Client: The target is the DNA sulfur modification protein DndE from Pseudomonadota: MERVKLTSTARNQLATIKRRTGIEHNNAICRHALCISLANPSVPPDENFAFAGGLEIDWRTLTGGQDDLYTNLLIVRLLSEGKRVSEDAIRQAFLQHVHRGLSYLVSRREEDLLAELASTLAHTV

The starting binder is a nanobody, numbered sequentially along its chain: EVQLVESGGGLVQAGESLRLSCAASGSISSVYAEGWYRQPPGKQREGVAAILLRNFVVYAESVKGRFAISKANAKNTVYLQMNSLRPEDTAVYYCKVDNSDGEYWGQGTQVTVSS

Computed backbone of the complex, before any changes:
């Protein structure tokens, strides 16, 4: 998995989260969003994502050079759900989880958002 | 093209050990996971253990501490060491390899644990 796409909705959510938290980089926010959603035991909805007006990011750049770690997190999640493990399945799991995580972060009050991100940083660093 | 051939199944008493082997034919490239699944009688197939990227290993909770997965890269072989076997471990055990293009399954090997 070399490149990943985000929707225009996710792009807007990232801009909002950056404004509220002062975090400067989309990649760090995406990593937090991904981990928050992966920790949620409910299965995210299976949906067809529309990428017009969104973002495209190198996987290595998004993961901060920890490609295999984040790919393994997605693989572990797929295995726990009894799903096949293929590049397409991993990519779809990434999309489902990062978008759910961004929606969660955007919905938090500013004080709660900083606490959530501080806790997630302790796990992702 | 990958063919998987399993061996090492059989009938054992509770508390005994077995070692399963899965030999892969041909070159394996872009592998995401190599692992073992089992199908108990009358139940759905379930995951047992897998080796992921950078040799990270995961286990089902029911086998943690009793089973150990490993591989010998020089032999293209994945092993499952099964210790302290229980009657509920009775199942057909399948080897599986997942790569960028799809999944590959072995034929299955029967493991029967009598009480």
């Amino acid at each position: 998995m070399e490149r990943v796409k985000l929707t225009s909705t996710a792009r807007n959510q990232l801009a909002t989260i950056k404004r509220r938290t002062g975090i400067e980089h989309n990649n760090a926010i995406c990593r937090h969003a991904l981990c928050i959603s992966l920790a949620n035991p409910s299965v995210p909805p299976d949906e067809n994502f529309a990428f017009a007006g969104g973002l495209e990011i190198d996987w290595r750049t998004l993961t901060g050079g920890q490609d295999d770690l984040y790919t393994n997190l997605l693989i572990v999640r797929l295995l726990s759900e009894g799903k096949r493990v293929s590049e397409d399945a991993i990519r779809q799991a990434f999309l489902q989880h990062v978008h759910r995580g961004l929606s969660y972060l955007v919905s938090r009050r500013e004080e709660d958002l900083l606490a959530e991100l501080a806790s997630t940083l302790a796990h992702t660093v | 093209e990958v063919q998987l051939v399993e061996s090492g199944g059989g009938l054992v008493q509770a508390g005994e050990s077995l070692r399963l082997s899965c030999a892969a034919s041909g070159s394996i490239s872009s592998v995401y996971a190599e692992g073992w699944y089992r199908q108990p009688p009358g139940k759905q197939r379930e995951g047992v253990a897998a080796i992921l990227l950078r040799n990270f290993v995961v286990y089902a909770e029911s086998v943690k501490g009793r089973f150990a997965i490993s591989k010998a890269n020089a032999k293209n072989t994945v092993y499952l060491q099964m210790n302290s076997l229980r009657p509920e471990d009775t199942a057909v055990y399948y080897c599986k390899v997942d790569n960028s293009d799809g999944e590959y399954w072995g034929q299955g090997t029967q493991v029967t644990v009598s009480s």

Consultant: All structures and outcomes here are computed predictions, untested by experiment.

Client: The first step changes the binder's serine 100 to asparagine and glutamate 103 to alanine. These CDR3 residues graze the target's Glu87 and Arg84, respectively. Is that favourable for binding?

Consultant: Yes, it is predicted to be favourable and becomes the reference. Asn100 hydrogen-bonds to the target's Glu87 backbone and, through its own backbone, to Arg84. The binder's Asp98 and Asn99 also gain hydrogen bonds to this loop, probably steadying CDR3, though neither substitution can take sole credit.

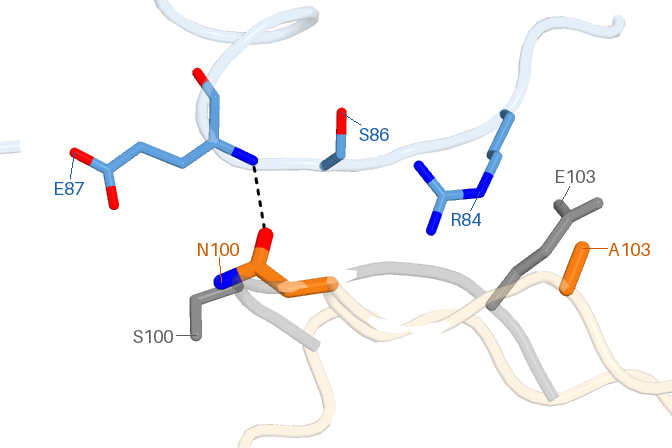
Serine 100 to asparagine and glutamate 103 to alanine near target Arg84, Ser86 and Glu87, with old side chains gray, new ones orange and target residues blue. Each close-up shows one of several predicted models, with close polar atoms joined by dashes; some don't hold up in repeat predictions, and the text doesn't count them.

Client: Next come tyrosine 32 to serine and aspartate 98 to isoleucine. Tyr32, in CDR1, rests against the target's Ile75, Val85, Ser86, Glu87 and Ile90; Asp98 touches Val85 and hydrogen-bonds to its backbone. Does this outperform the reference?

Consultant: No, it is predicted to underperform badly, with no reliable placement. Losing both a broad ring and a polar anchor may be too much.

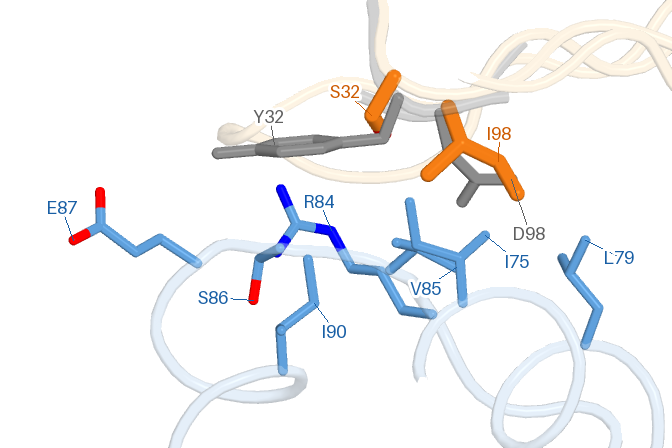
Tyrosine 32 to serine and aspartate 98 to isoleucine, overlaid on the reference pose near target Ile75, Val85 and Ile90.

Client: Take alanine 33 to tryptophan, leucine 53 to histidine and valine 58 to tyrosine. Ala33 brushes the target's Ile75 and Leu79, and Val58 brushes Val76. Leu53, in CDR2, contacts Thr71, Asn72 and Ile75, its backbone hydrogen-bonding to Asn72. Determine whether binding rises.

Consultant: No, predicted binding falls sharply, and the pose is uncertain. Three larger rings may crowd the target's helix.

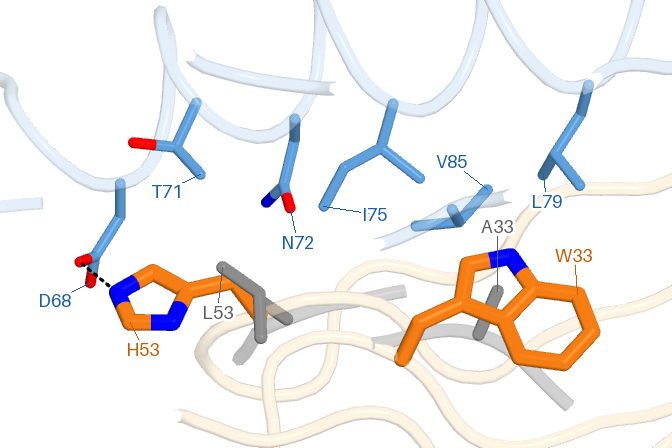
Leucine 53 to histidine and alanine 33 to tryptophan near target Asn72, Ile75 and Leu79.

Client: What about asparagine 99 to aspartate and aspartate 101 to valine? Asn99's backbone hydrogen-bonds to the target's Arg84, which Asp101 skims. Is this favourable?

Consultant: No, it is modelled as unfavourable. Val101 has no stable contact, and positions 99 and 100 both lose their backbone bonds to the target's Arg84, which may loosen CDR3.

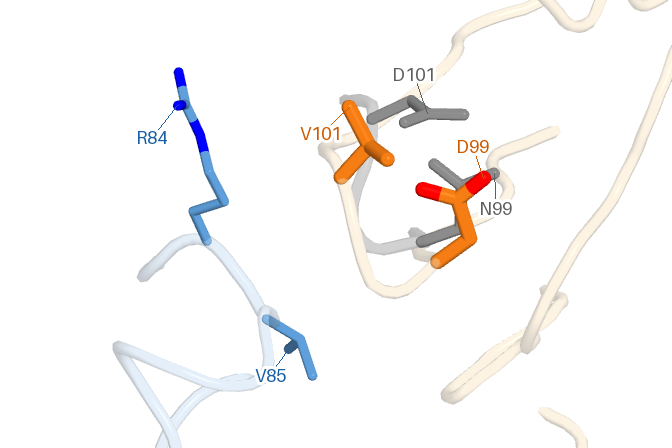
Asparagine 99 to aspartate and aspartate 101 to valine near target Arg84 and Val85.

Client: Gly102 lightly touches the target's Arg84. Does glycine 102 to proline beat the reference?

Consultant: No, they are predicted to perform alike. Proline keeps that light touch. The binder's Asp98 and Asn99 each lose a hydrogen bond, so the contacts don't explain the tie.

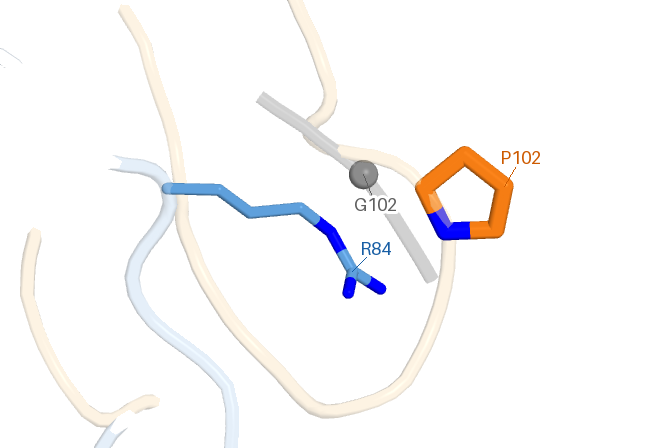
Glycine 102 to proline beside target Arg84.

Client: Now tyrosine 32 to methionine, leucine 53 to serine and asparagine 100 to aspartate. The old residues contact the target around Ile90, Asn72 and Glu87, respectively. Does binding rise?

Consultant: No, computed binding drops steeply, without a trustworthy pose. Reduced packing could contribute, as could a negative charge near the target's Glu87.

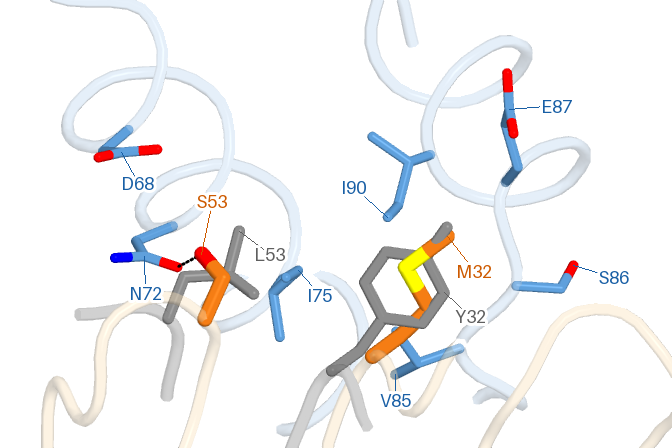
Tyrosine 32 to methionine and leucine 53 to serine near target Asn72, Ile75 and Ile90.

Client: Consider leucine 53 to tyrosine with asparagine 100 to isoleucine. Leu53 lies on the target's helix, and Asn100 bonds to its Arg84 and Glu87. Is the pair favourable?

Consultant: No, it is predicted to be strongly unfavourable. Tyr53 still touches the target's Thr71 and Ile75 and bonds to Asn72. Ile100 keeps the Arg84 bond but loses the one to Glu87, and the binder's Asn99 lets go of Arg84. The nonpolar side chain at 100 is a plausible cause.

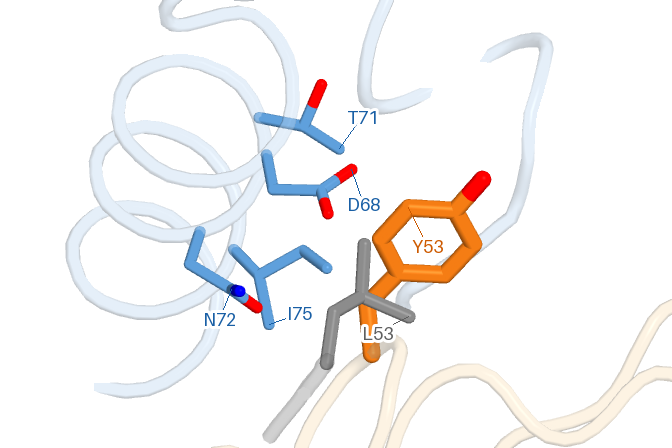
Leucine 53 to tyrosine near target Thr71, Asn72 and Ile75.

Client: Does tyrosine 32 to serine alone, replacing the ring between the target's Ile75 and Ile90, outperform the reference?

Consultant: No, it is expected to underperform by a wide margin. Serine scarcely reaches the target's Ile75, Val85 and Ile90, and the binder's Asn99 and Asn100 lose their bonds to Arg84. The ring apparently covers this hydrophobic patch and supports CDR3.

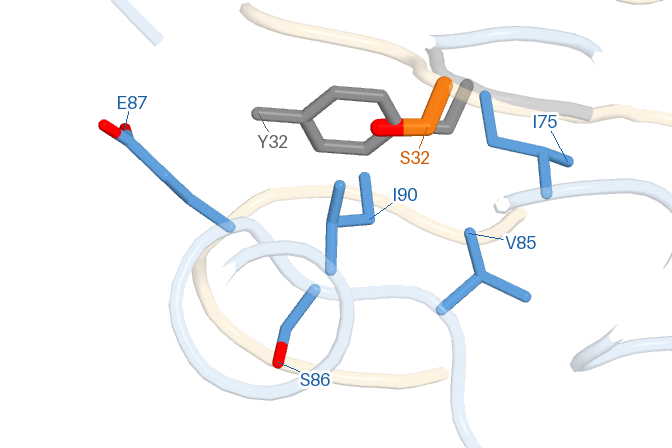
Tyrosine 32 to serine near target Ile75, Val85 and Ile90.

Client: Try tyrosine 32 to glycine, leucine 52 to tyrosine and aspartate 101 to serine. Tyr32 covers that patch, Leu52 meets the target's Asn72 and Ile75, and Asp101 grazes Arg84. Determine whether binding rises.

Consultant: No, predicted binding falls heavily. The pose shifts, with Tyr52 on the target's Ile75, Leu79 and Val85, and the binder's Leu53 leaving Thr71 and Asn72 for Ile90. These new contacts apparently cannot replace the ring at 32.

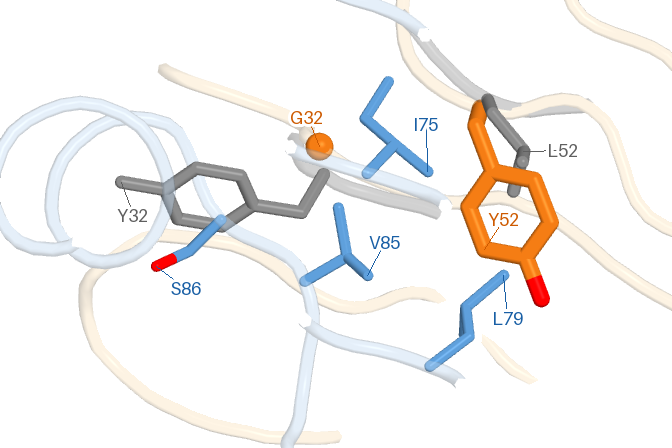
Tyrosine 32 to glycine and leucine 52 to tyrosine near target Ile75, Leu79 and Val85, with the old binder overlaid on the new pose.

Client: Are phenylalanine 56 to tyrosine, valine 58 to proline and aspartate 98 to glutamate favourable together? Phe56 and Val58 brush the target's Asn72 and Val76, while Asp98 bonds to Val85.

Consultant: No, they are predicted to be very unfavourable, leaving no dependable pose. Proline might distort the binder's strand, or glutamate overshoot its partner.

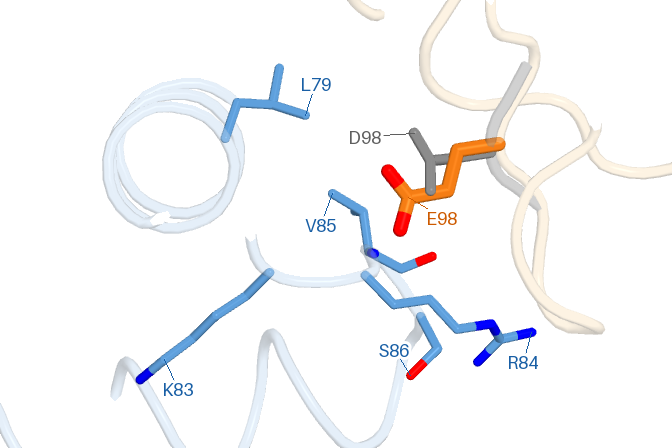
Aspartate 98 to glutamate, overlaid on the reference pose near target Arg84 and Val85.

Client: Does tyrosine 32 to phenylalanine, on the patch around the target's Val85 and Ile90, outperform the reference?

Consultant: No, they are modelled as performing alike. Phenylalanine keeps the same contacts, suggesting that the ring matters and the hydroxyl is dispensable.

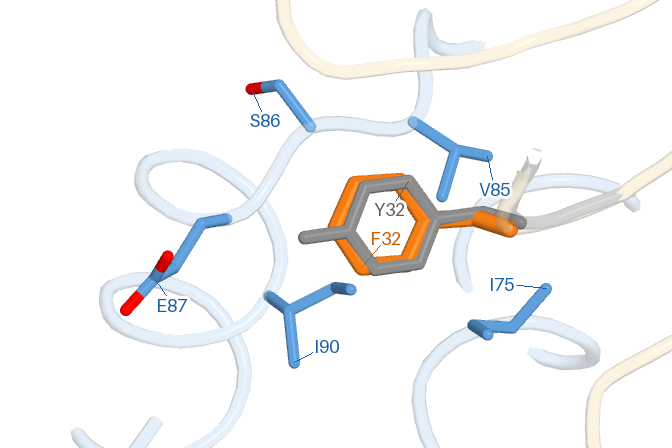
Tyrosine 32 to phenylalanine near target Ile75, Val85 and Ile90.

Client: This step combines leucine 53 to tyrosine, phenylalanine 56 to methionine and glycine 102 to glutamate. Leu53 sits on the target's helix, Phe56 skims its Asn72 and Gly102 its Arg84. Does binding rise?

Consultant: No, predicted binding stays flat. Tyr53 meets the target's Asp68 and Thr71 and keeps the Asn72 bond, while Met56 settles against Asn72. Tyrosine can evidently fit, which strengthens the suspicion about Ile100 earlier.

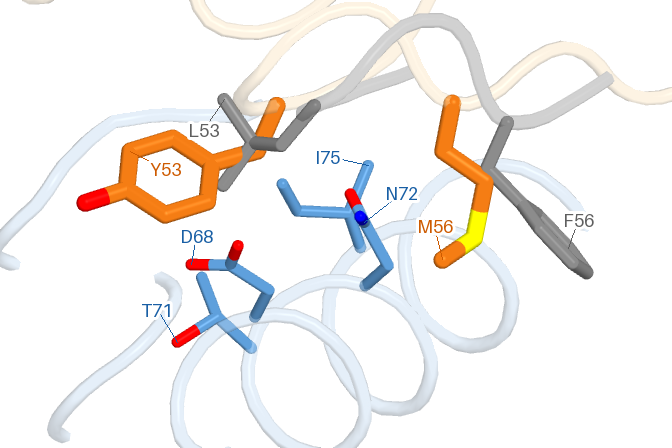
Leucine 53 to tyrosine and phenylalanine 56 to methionine near target Asp68, Thr71 and Asn72.

Client: Arg54 forms a salt bridge with the target's Asp68, and Ala103 grazes its Arg84. Is arginine 54 to histidine with alanine 103 to asparagine favourable?

Consultant: No, it is computed to be unfavourable. His54 touches the target's Asp68 without a salt bridge, Asn103 has no steady contact, and the binder's Asp98 and Asn99 lose hydrogen bonds. Either substitution could be responsible.

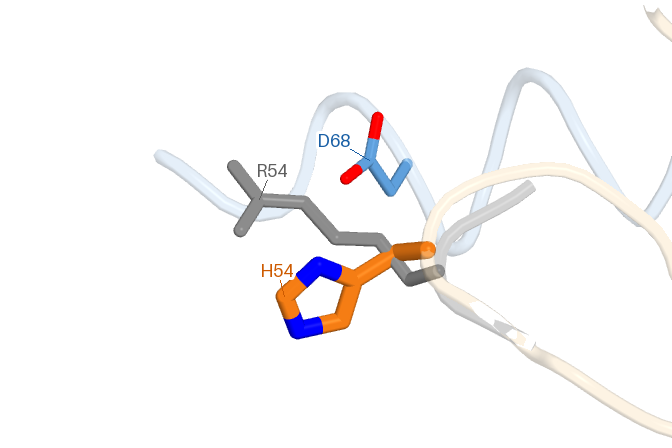
Arginine 54 to histidine beside target Asp68.

Client: Does arginine 54 to tyrosine with asparagine 99 to leucine outperform the reference? The old residues bond to the target's Asp68 and Arg84, respectively.

Consultant: No, it is predicted to underperform. Tyr54 only leans on the target's Asp68, and Leu99 loses the Arg84 bond. Extra packing by the binder's Phe56 seemingly cannot offset these polar losses.

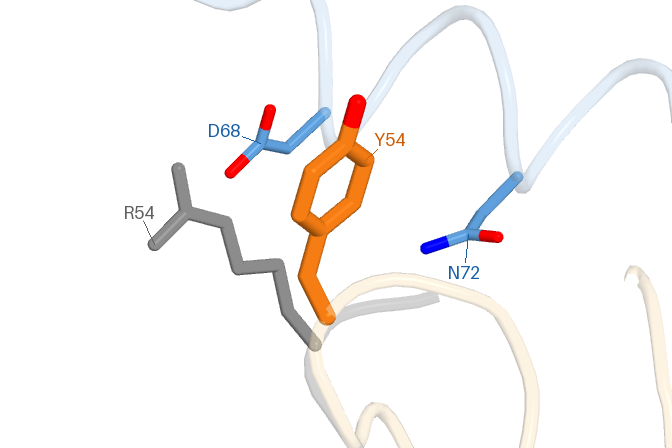
Arginine 54 to tyrosine near target Asp68 and Asn72.

Client: Ala33 only just reaches the target's Ile75 and Leu79. Determine whether binding rises after alanine 33 to valine.

Consultant: Yes, predicted binding rises, making this the reference. Valine nestles against the target's Leu79 and Val85, and the binder's Ala103 closes on Arg84. A modest branched side chain probably fills a hydrophobic gap.

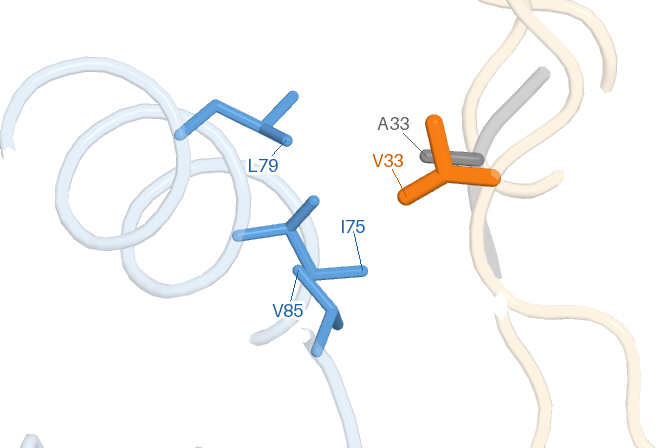
Alanine 33 to valine near target Ile75, Leu79 and Val85.

Client: Is glycine 102 to tyrosine, at the edge of the target's Arg84, favourable?

Consultant: It is predicted to be neutral, so the reference stands. Tyr102 gains a hydrogen bond to that arginine through its backbone; the side chain seems to add little.

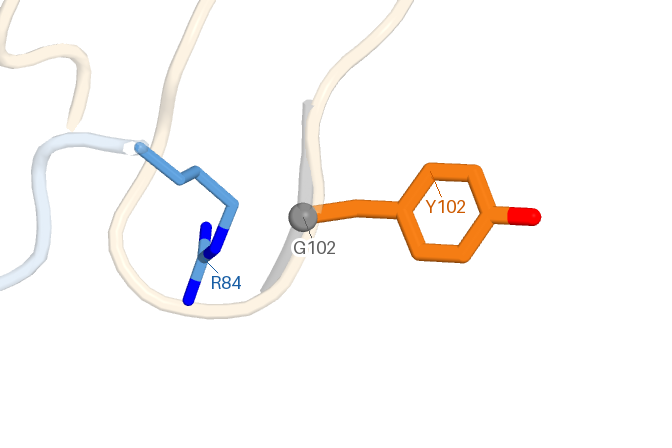
Glycine 102 to tyrosine beside target Arg84.

Client: Take leucine 53 to tyrosine, valine 58 to isoleucine and glycine 102 to aspartate. Leu53 contacts the target's Thr71, Asn72 and Ile75; the others brush its Val76 and Arg84. Does this outperform the reference?

Consultant: Yes, it is predicted to outperform, and all three are kept. Tyr53 lies against the target's Asp68 and Thr71, retaining the Asn72 bond, while Ile58 grazes Leu79 and Asp102 grazes Arg84. The binder's Phe56 and Asp98 gain packing, though Tyr32 leaves the target's Ile75. The fit may be snugger, but no substitution is isolated.

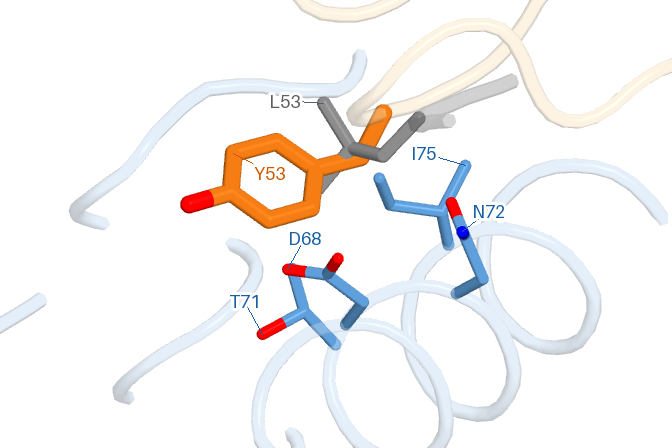
Leucine 53 to tyrosine near target Asp68, Thr71 and Asn72.

Client: Which design is best overall, and what does this target want?

Consultant: That last one, with a confidently modelled interface and predicted binding far better than the start: EVQLVESGGGLVQAGESLRLSCAASGSISSVYVEGWYRQPPGKQREGVAAILYRNFVIYAESVKGRFAISKANAKNTVYLQMNSLRPEDTAVYYCKVDNNDDAYWGQGTQVTVSS

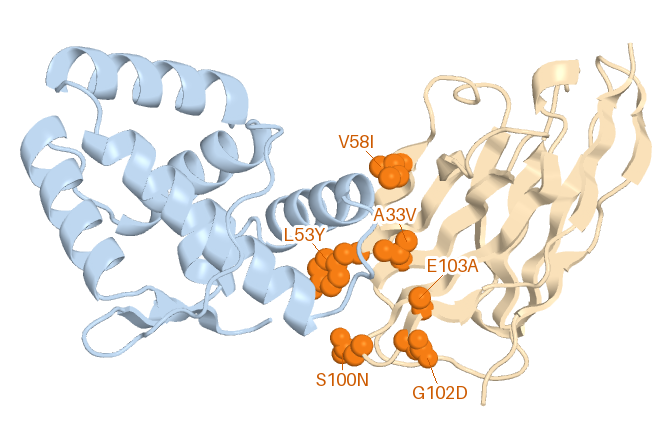
The final complex, target pale blue and binder pale orange, with side chains that differ from the start as orange spheres.

Consultant: The predictions favour an aromatic ring at binder position 32 against the target's Val85 and Ile90, with valine at 33 against Leu79. Along the target's helix, they favour the binder's Leu52 on Ile75, leucine or tyrosine at 53 with its backbone bonded to Asn72, and Arg54 paired with Asp68. In CDR3, the binder's Asp98, Asn99 and Asn100 hydrogen-bond to the target's loop from Arg84 to Glu87, while position 102 is tolerant.

Above all, the predictions argue against shrinking the binder's residue 32. Judging from combined substitutions, they also discourage removing the charge at 54, putting hydrophobic residues at 98 to 100, or adding several bulky rings at once.